# Substitutions in a nanobody against an Ornithinimicrobium DUF732 protein

The target was a DUF732 domain-containing protein from Ornithinimicrobium.

Target sequence: MNQAAVDQVAESSAAPLPADDAAVTTVAGSPEERYLASVRRMAAAEGKPDEQLLFIGNDVCTKLDEGTTIGELALRAQTVEGTDEQELAASQIVVAIYTLCPEQLPALAEFTEEQAAEQTN

Starting nanobody, numbered sequentially along the chain: QVKLEESGGGLVQAGRSLRLSCAASEHILYILAMGWFRQAPGKERESVAVINLVTGSTSYADSVKGRFTISRDNAKKTLYLQMNSLKPEDTAVYYCAAQDLLSRTFSSWGQGTQVTVSS

Structure prediction before any mutation:
Amino acid sequence: MNQAAVDQVAESSAAPLPADDAAVTTVAGSPEERYLASVRRMAAAEGKPDEQLLFIGNDVCTKLDEGTTIGELALRAQTVEGTDEQELAASQIVVAIYTLCPEQLPALAEFTEEQAAEQTN
Amino acid sequence: QVKLEESGGGLVQAGRSLRLSCAASEHILYILAMGWFRQAPGKERESVAVINLVTGSTSYADSVKGRFTISRDNAKKTLYLQMNSLKPEDTAVYYCAAQDLLSRTFSSWGQGTQVTVSS
Repeated sequence: MNQAAVDQVAESSAAPLPADDAAVTTVAGSPEERYLASVRRMAAAEGKPDEQLLFIGNDVCTKLDEGTTIGELALRAQTVEGTDEQELAASQIVVAIYTLCPEQLPALAEFTEEQAAEQTN
Repeated sequence: QVKLEESGGGLVQAGRSLRLSCAASEHILYILAMGWFRQAPGKERESVAVINLVTGSTSYADSVKGRFTISRDNAKKTLYLQMNSLKPEDTAVYYCAAQDLLSRTFSSWGQGTQVTVSS
């Protein structure tokens, strides 16, 4: 019997995302479990198997390790059809960095600061 | 879709304090920074304070340094602006805004809350 699993409100449907707060690093578990728990809060994750969601998260980490920039990944996410799908793609990038490849956190921080500097007026 | 709602504005005497709040209505998994901006009548909107959500670092406009403090609560759904030693020049509509991965700019904005500082 898993007490941590029973803290969630009982939900009879697999369709809606839970209304829980999205503090990515507060969920106990392996990196993959934390990644999945976070991205499944996005509407477009409904109906996608864990393996598919994890493949994309791991691919984000591989591409970053190979030299793809966060800006390039963000641009690719913008090409996805549908607002819900774009939001999932963006969430997979950010959540993968926080959970699956946290060594990339300095790159995310730098990307964020570069965007702020460009908004100086 | 992130929706932002400001509160805490009002009329206050110079030298007094106000605390503004910004509540986020939904998950913000892809939000990278948040900030407070203000616009006085007839002037351009200006950045007041920004917090980088990845590092926690903050930046402030020169005109408010030492008087204003940006922060967020433990649940990370509410952003605050503590405004001390208010001056008539601080009179403006104050906006909460968020920068996300997709737009690369501050693209999500609240409706604003009026702050009026009287002499």

All structures and binding outcomes described here were computed rather than measured.

## Round 1: Leu29 to Gly

The binder's Leu29, in CDR1, rested against target Met42 and Ser91. The Gly variant was no different from the starting design in predicted binding. Gly29 only grazed target Asp20 and Val94, suggesting that the leucine's packing was dispensable.

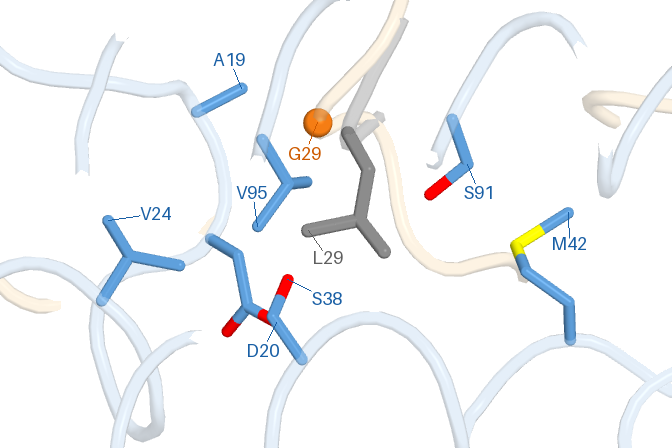
Leu29 (gray) to Gly (orange), with target residues including Met42 and Ser91 in blue. Only one of the repeated predictions is pictured each time, with dashes for its possible hydrogen bonds; the text counts only contacts that most of the models share.

## Round 2: Leu32 to Pro

Leu32, in CDR1, packed against target Leu108, Phe111 and Thr112. Proline lowered predicted affinity sharply, and no reliable binding arrangement emerged. It may have removed important hydrophobic packing, distorted the loop's backbone, or both.

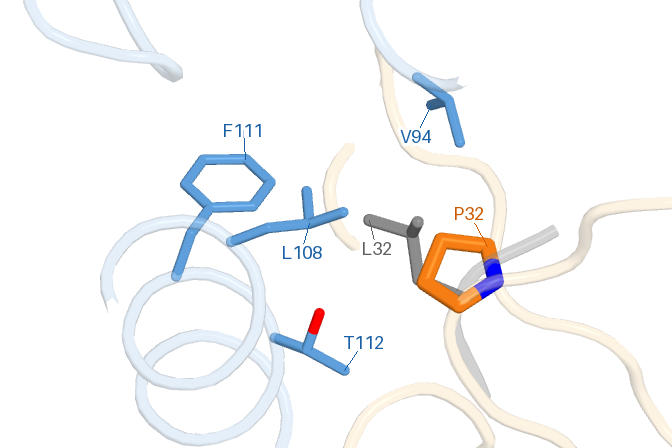
Leu32 to Pro, overlaid on the earlier pose beside target Leu108, Phe111 and Thr112.

## Round 3: Leu102 to Pro

In CDR3, Leu102 touched target Ala77, Gln86 and Ala90, and its backbone hydrogen-bonded to Gln78. The modelled outcome of proline was a less stable complex. Pro102 kept the hydrogen bond and lay against target Gln78 and Ala90, but lost Ala77 and Gln86, probably because its ring lacked leucine's reach.

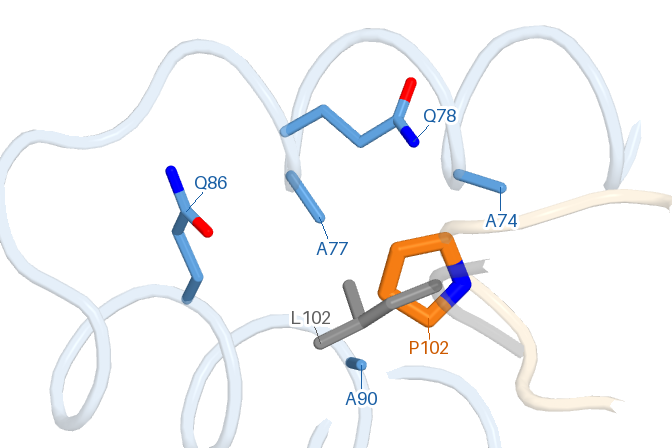
Leu102 to Pro, near target Ala77, Gln78, Gln86 and Ala90.

## Round 4: Leu29 to Thr

Threonine replaced the CDR1 leucine that contacted target Met42 and Ser91. This variant was predicted to bind about as well as the current lead, still the starting design. In a shifted pose, Thr29 touched target Asp21 and Val95 and hydrogen-bonded to Ser91, while binder Leu102 gained packing against target Gln78. These contacts may merely have offset those lost.

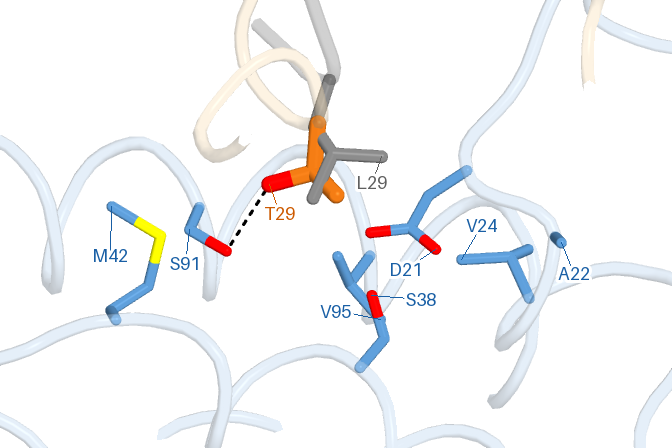
Leu29 to Thr, near target Asp21, Met42, Ser91 and Val95.

## Round 5: Arg104 to Lys

Arg104, in CDR3, lay against target Phe111 and Gln115. Lysine kept predicted affinity about the same. It only brushed target Gln115, Glu118 and Gln119, so arginine's packing seemed unimportant, at least with the positive charge retained.

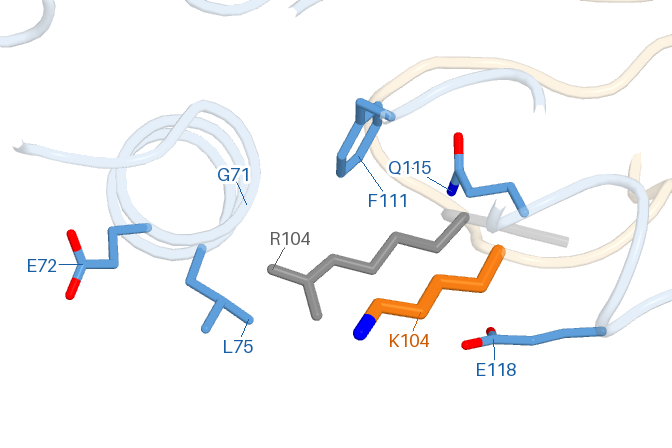
Arg104 to Lys, near target Phe111, Gln115 and Glu118.

## Round 6: His27 to Glu

His27, in CDR1, made marginal contact with target Arg41. Glutamate left the modelled complex about as stable as before. The pose moved, Glu27 skimmed target Met42, and binder Leu32 picked up target Val94. No salt bridge to target Arg41 appeared, perhaps explaining why the negative charge brought no benefit.

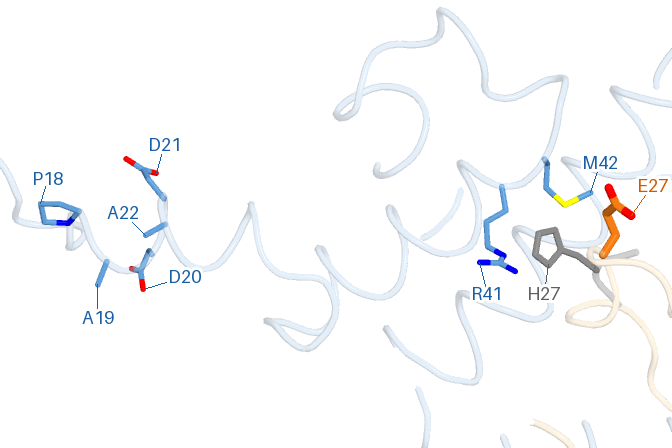
His27 to Glu, near target Arg41 and Met42.

## Round 7: His27 to Arg

The same histidine, just within reach of target Arg41, became arginine. The variant matched the current lead in predicted binding. The pose shifted again, with Arg27 grazing target Ala43 and Glu87. Tolerance of either charge suggested a peripheral position.

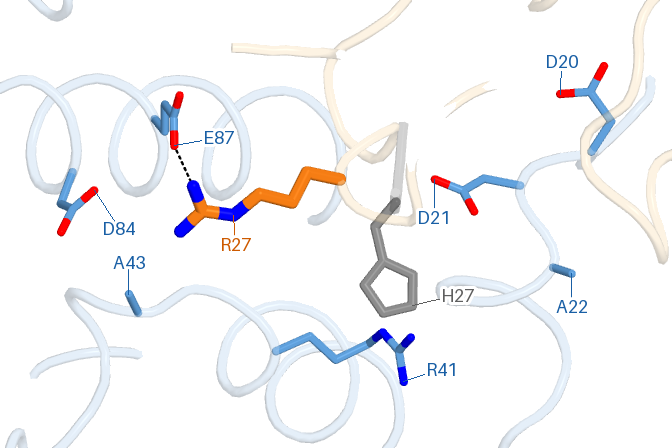
His27 to Arg, near target Arg41, Ala43 and Glu87.

## Round 8: Leu32 to Arg

Arginine replaced the CDR1 leucine seated against target Leu108, Phe111 and Thr112. It greatly lowered predicted affinity, and the binder could not be placed with confidence. Burying a charge against nonpolar side chains is costly; together with the proline result, this pointed to a need for hydrophobic packing here.

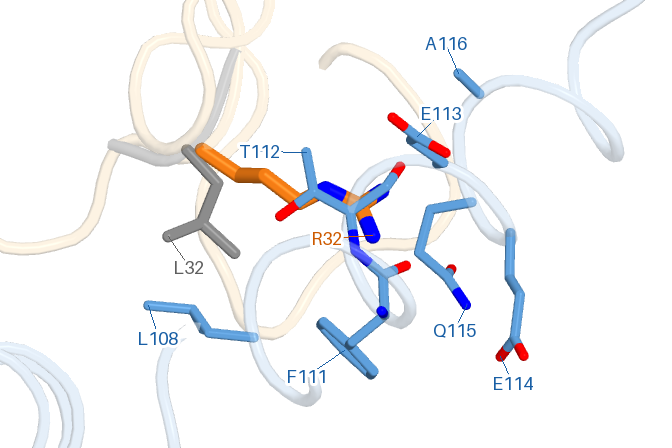
Leu32 to Arg, overlaid on the earlier pose beside target Leu108, Phe111 and Thr112.

## Round 9: Tyr30 to Trp

Tyr30, in CDR1, contacted target Glu87 and Ala90 and hydrogen-bonded to Glu87. The computed outcome of tryptophan was a destabilized complex. Trp30 kept the packing and added target Met42 and Ser91, but lost the hydrogen bond. Tyrosine's hydroxyl was probably worth more than the larger ring.

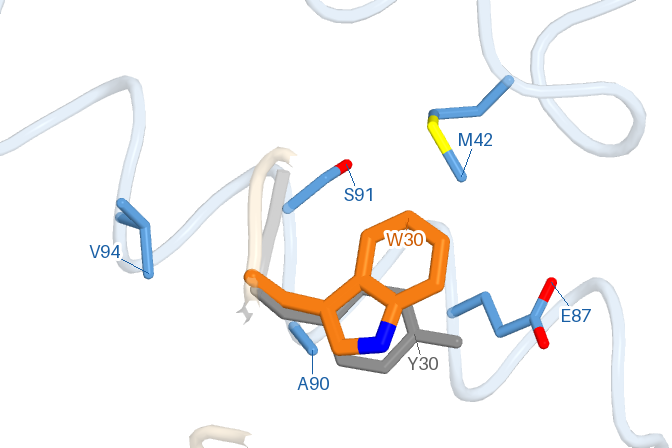
Tyr30 to Trp, with the old binder overlaid on the new pose near target Met42, Glu87 and Ala90.

## Round 10: Gln99 to Lys

Gln99, in CDR3, leaned on target Gln115. The Lys variant was a stronger predicted binder and became the current lead. Lys99 kept that packing and hydrogen-bonded to the backbone of Gln115. Elsewhere, binder Leu102 gained packing against target Gln78, while binder Thr105 lost target Gln119. Lysine's longer reach may have helped by bringing its amine to a backbone carbonyl.

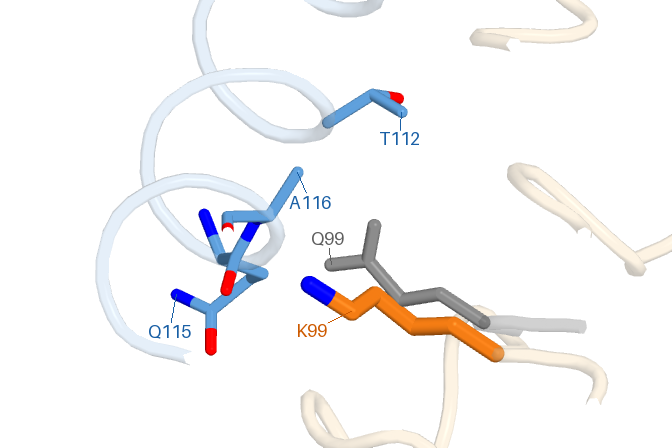
Gln99 to Lys, near target Thr112, Gln115 and Ala116.

## Round 11: Asn52 to Tyr

In the current lead, Asn52 of CDR2 touched target Thr112 and hydrogen-bonded to Glu113. Tyrosine reduced predicted affinity drastically. With no trustworthy pose to inspect, the cause was uncertain, but the ring may have been too large for this polar site.

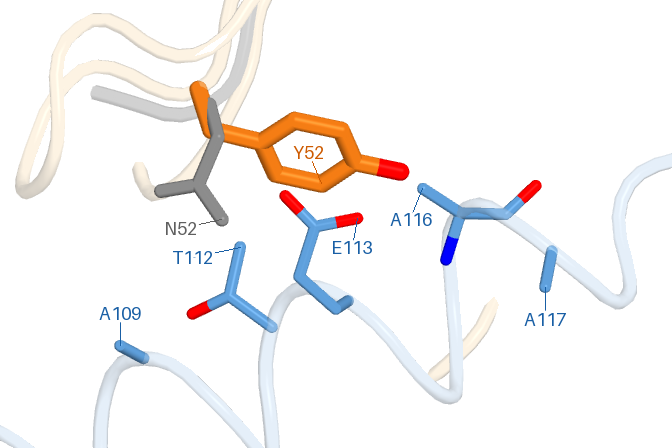
Asn52 to Tyr, overlaid on the earlier pose beside target Thr112 and Glu113.

## Round 12: Ala33 to Arg

Ala33, in CDR1, scarcely reached target Thr112. Arginine stabilized the modelled complex and joined Lys99 in the current lead. Arg33 packed against target Ala116 and the pose shifted. Binder Asn52 traded packing for a hydrogen bond with target Thr112, binder Leu102 reached target Ala74, and binder Arg104 formed a salt bridge with target Glu118. The benefit may have come partly from this wider resettling.

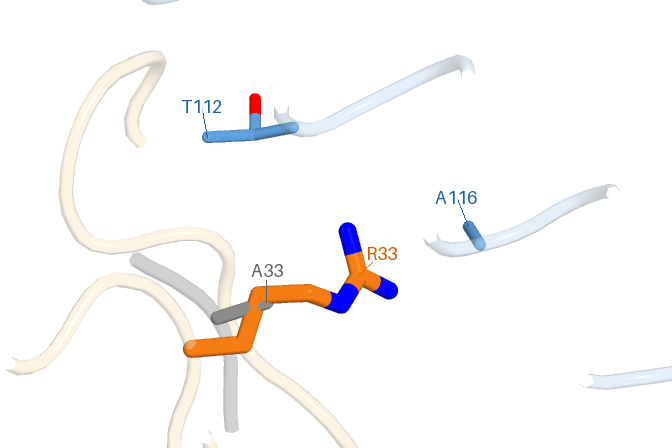
Ala33 to Arg, near target Thr112 and Ala116.

## Round 13: Leu29 to Tyr

Binder Leu29 now contacted target Ser38, Met42, Ser91 and Val95. The Tyr variant was comparable to the current lead in predicted binding and was set aside. Tyr29 kept those partners, added target Ala23, Val24 and Arg41, and hydrogen-bonded to Arg41. The richer contacts did not explain the flat result, which echoed glycine and threonine.

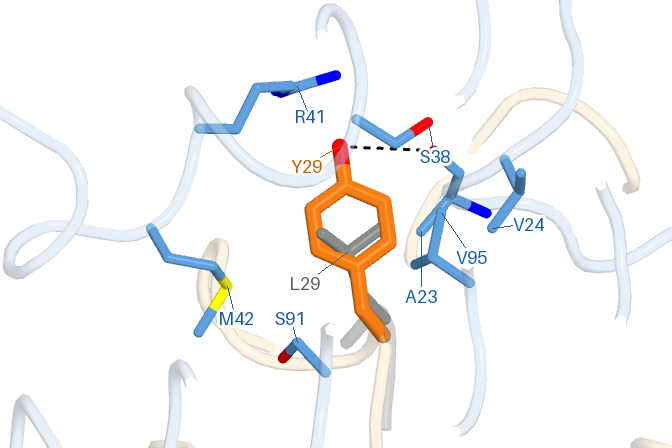
Leu29 to Tyr, near target Val24, Ser38, Arg41 and Met42.

## Round 14: Ser57 to Arg

Ser57, in CDR2, lightly touched target Glu113. Arginine left predicted affinity essentially unchanged and was not kept. Arg57 formed a salt bridge with that glutamate, and binder Thr55 hydrogen-bonded to it. The cost of displacing water may have cancelled these gains.

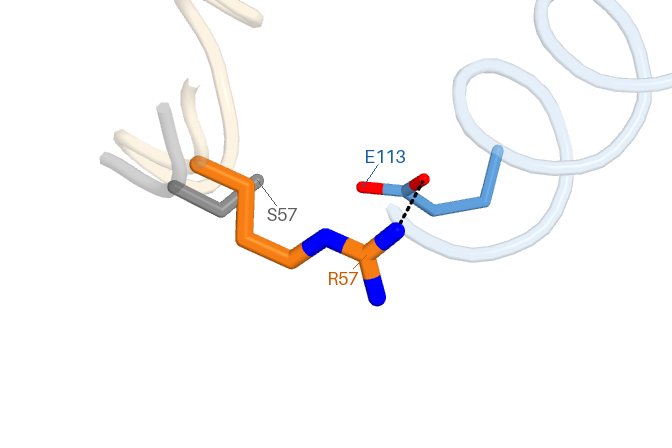
Ser57 to Arg, beside target Glu113.

## Round 15: Ile28 to Thr

Ile28, in CDR1, grazed target Asp20. The computed outcome of threonine was a complex of similar stability. Thr28 also just brushed Asp20, probably too lightly for its polarity to matter. Binder Leu102 lost target Ala74 without evident cost.

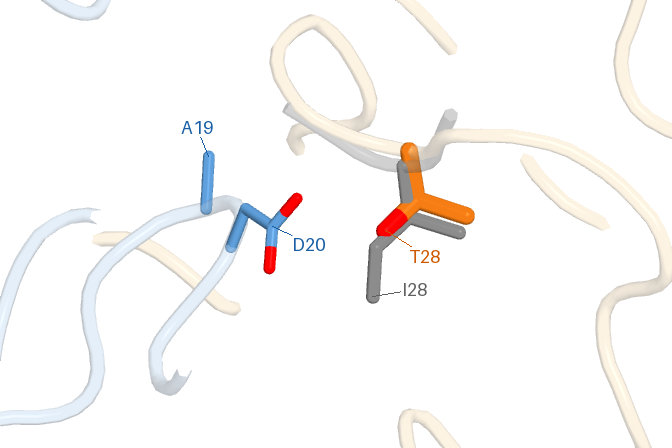
Ile28 to Thr, near target Ala19 and Asp20.

## Round 16: Ile28 to Tyr

Tyrosine replaced the same isoleucine at the edge of target Asp20. This variant was expected to bind much like the current lead. Tyr28 made only glancing contact with target Asp21, suggesting that even a large ring found little to engage here.

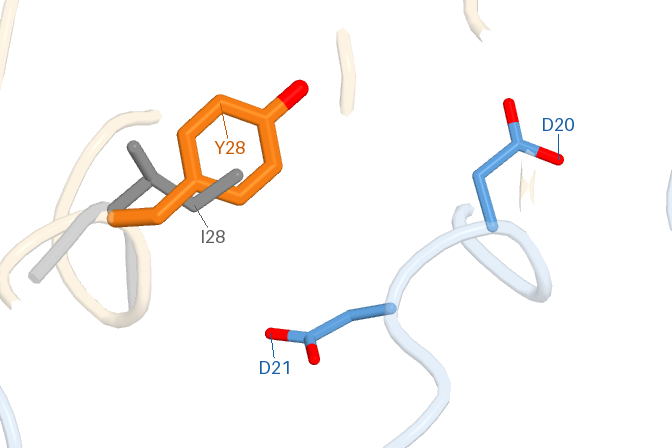
Ile28 to Tyr, near target Asp20 and Asp21.

## Round 17: Ile31 to Thr

Ile31, in CDR1, had no consistent partner on the target. Threonine kept predicted affinity roughly level. Thr31 faintly touched target Pro18, and binder Tyr30 gained target Ser91. Position 31 probably lay too far from the target to contribute much.

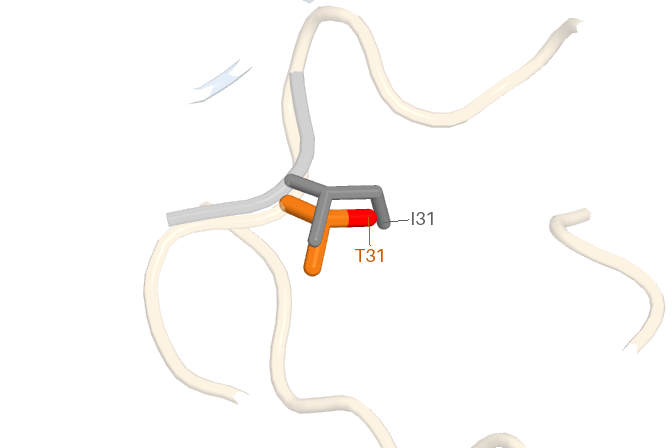
Ile31 to Thr, with no target residue close enough to draw.

## Round 18: Gly56 to Ala

Gly56, in CDR2, made no lasting target contact. Alanine left the complex's modelled stability about the same, so the current lead stood. Ala56 skimmed target Ser13 and Ala14, and binder Arg33 hydrogen-bonded to the backbone of target Thr112. The added methyl apparently had room but little to pack against.

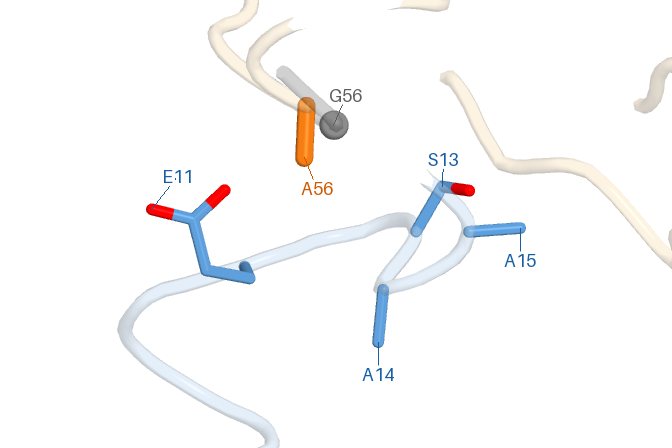
Gly56 to Ala, near target Ser13 and Ala14.

## The resulting design

The best design carried Gln99 to Lys and Ala33 to Arg. It was predicted to bind far better than the starting nanobody, with a confidently modelled interface.

Final sequence: QVKLEESGGGLVQAGRSLRLSCAASEHILYILRMGWFRQAPGKERESVAVINLVTGSTSYADSVKGRFTISRDNAKKTLYLQMNSLKPEDTAVYYCAAKDLLSRTFSSWGQGTQVTVSS

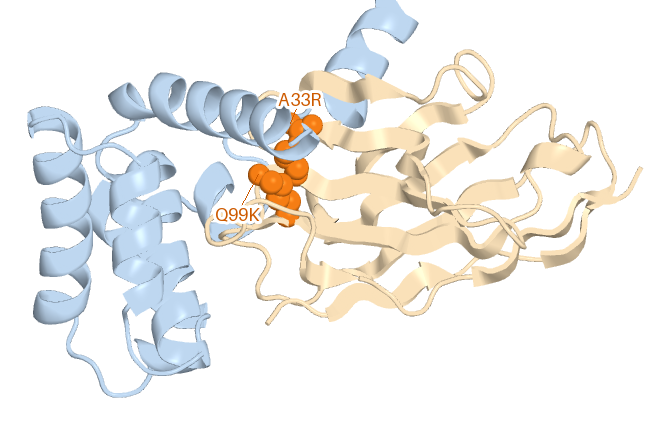
The whole complex, with the target pale blue, the binder pale orange, and binder Arg33 and Lys99 as orange spheres.

## What this target wants from a binder

The predictions favored hydrophobic side chains against the target's helices: binder Leu32 beside target Phe111 and Thr112, and binder Leu102 beside target Gln78, Gln86 and Ala90. Binder Leu101 sat among target Ala74, Ala90, Ile93 and Phe111, although its importance was never tested.

Around that core, they favored hydrogen-bonding side chains, with binder Tyr30 meeting target Glu87 and the compact binder Asn52 meeting target Thr112 and Glu113. Long, basic side chains suited binder positions 33 and 99, near target Ala116 and Gln115, though the roles of length and charge were not separated.

They argued against proline or arginine at binder position 32, tyrosine at 52 and, less severely, proline at 102 or tryptophan at 30. Positions 27, 28, 29, 31, 56, 57 and 104 tolerated the substitutions tried without benefiting, so extra contacts alone did not guarantee stronger predicted binding.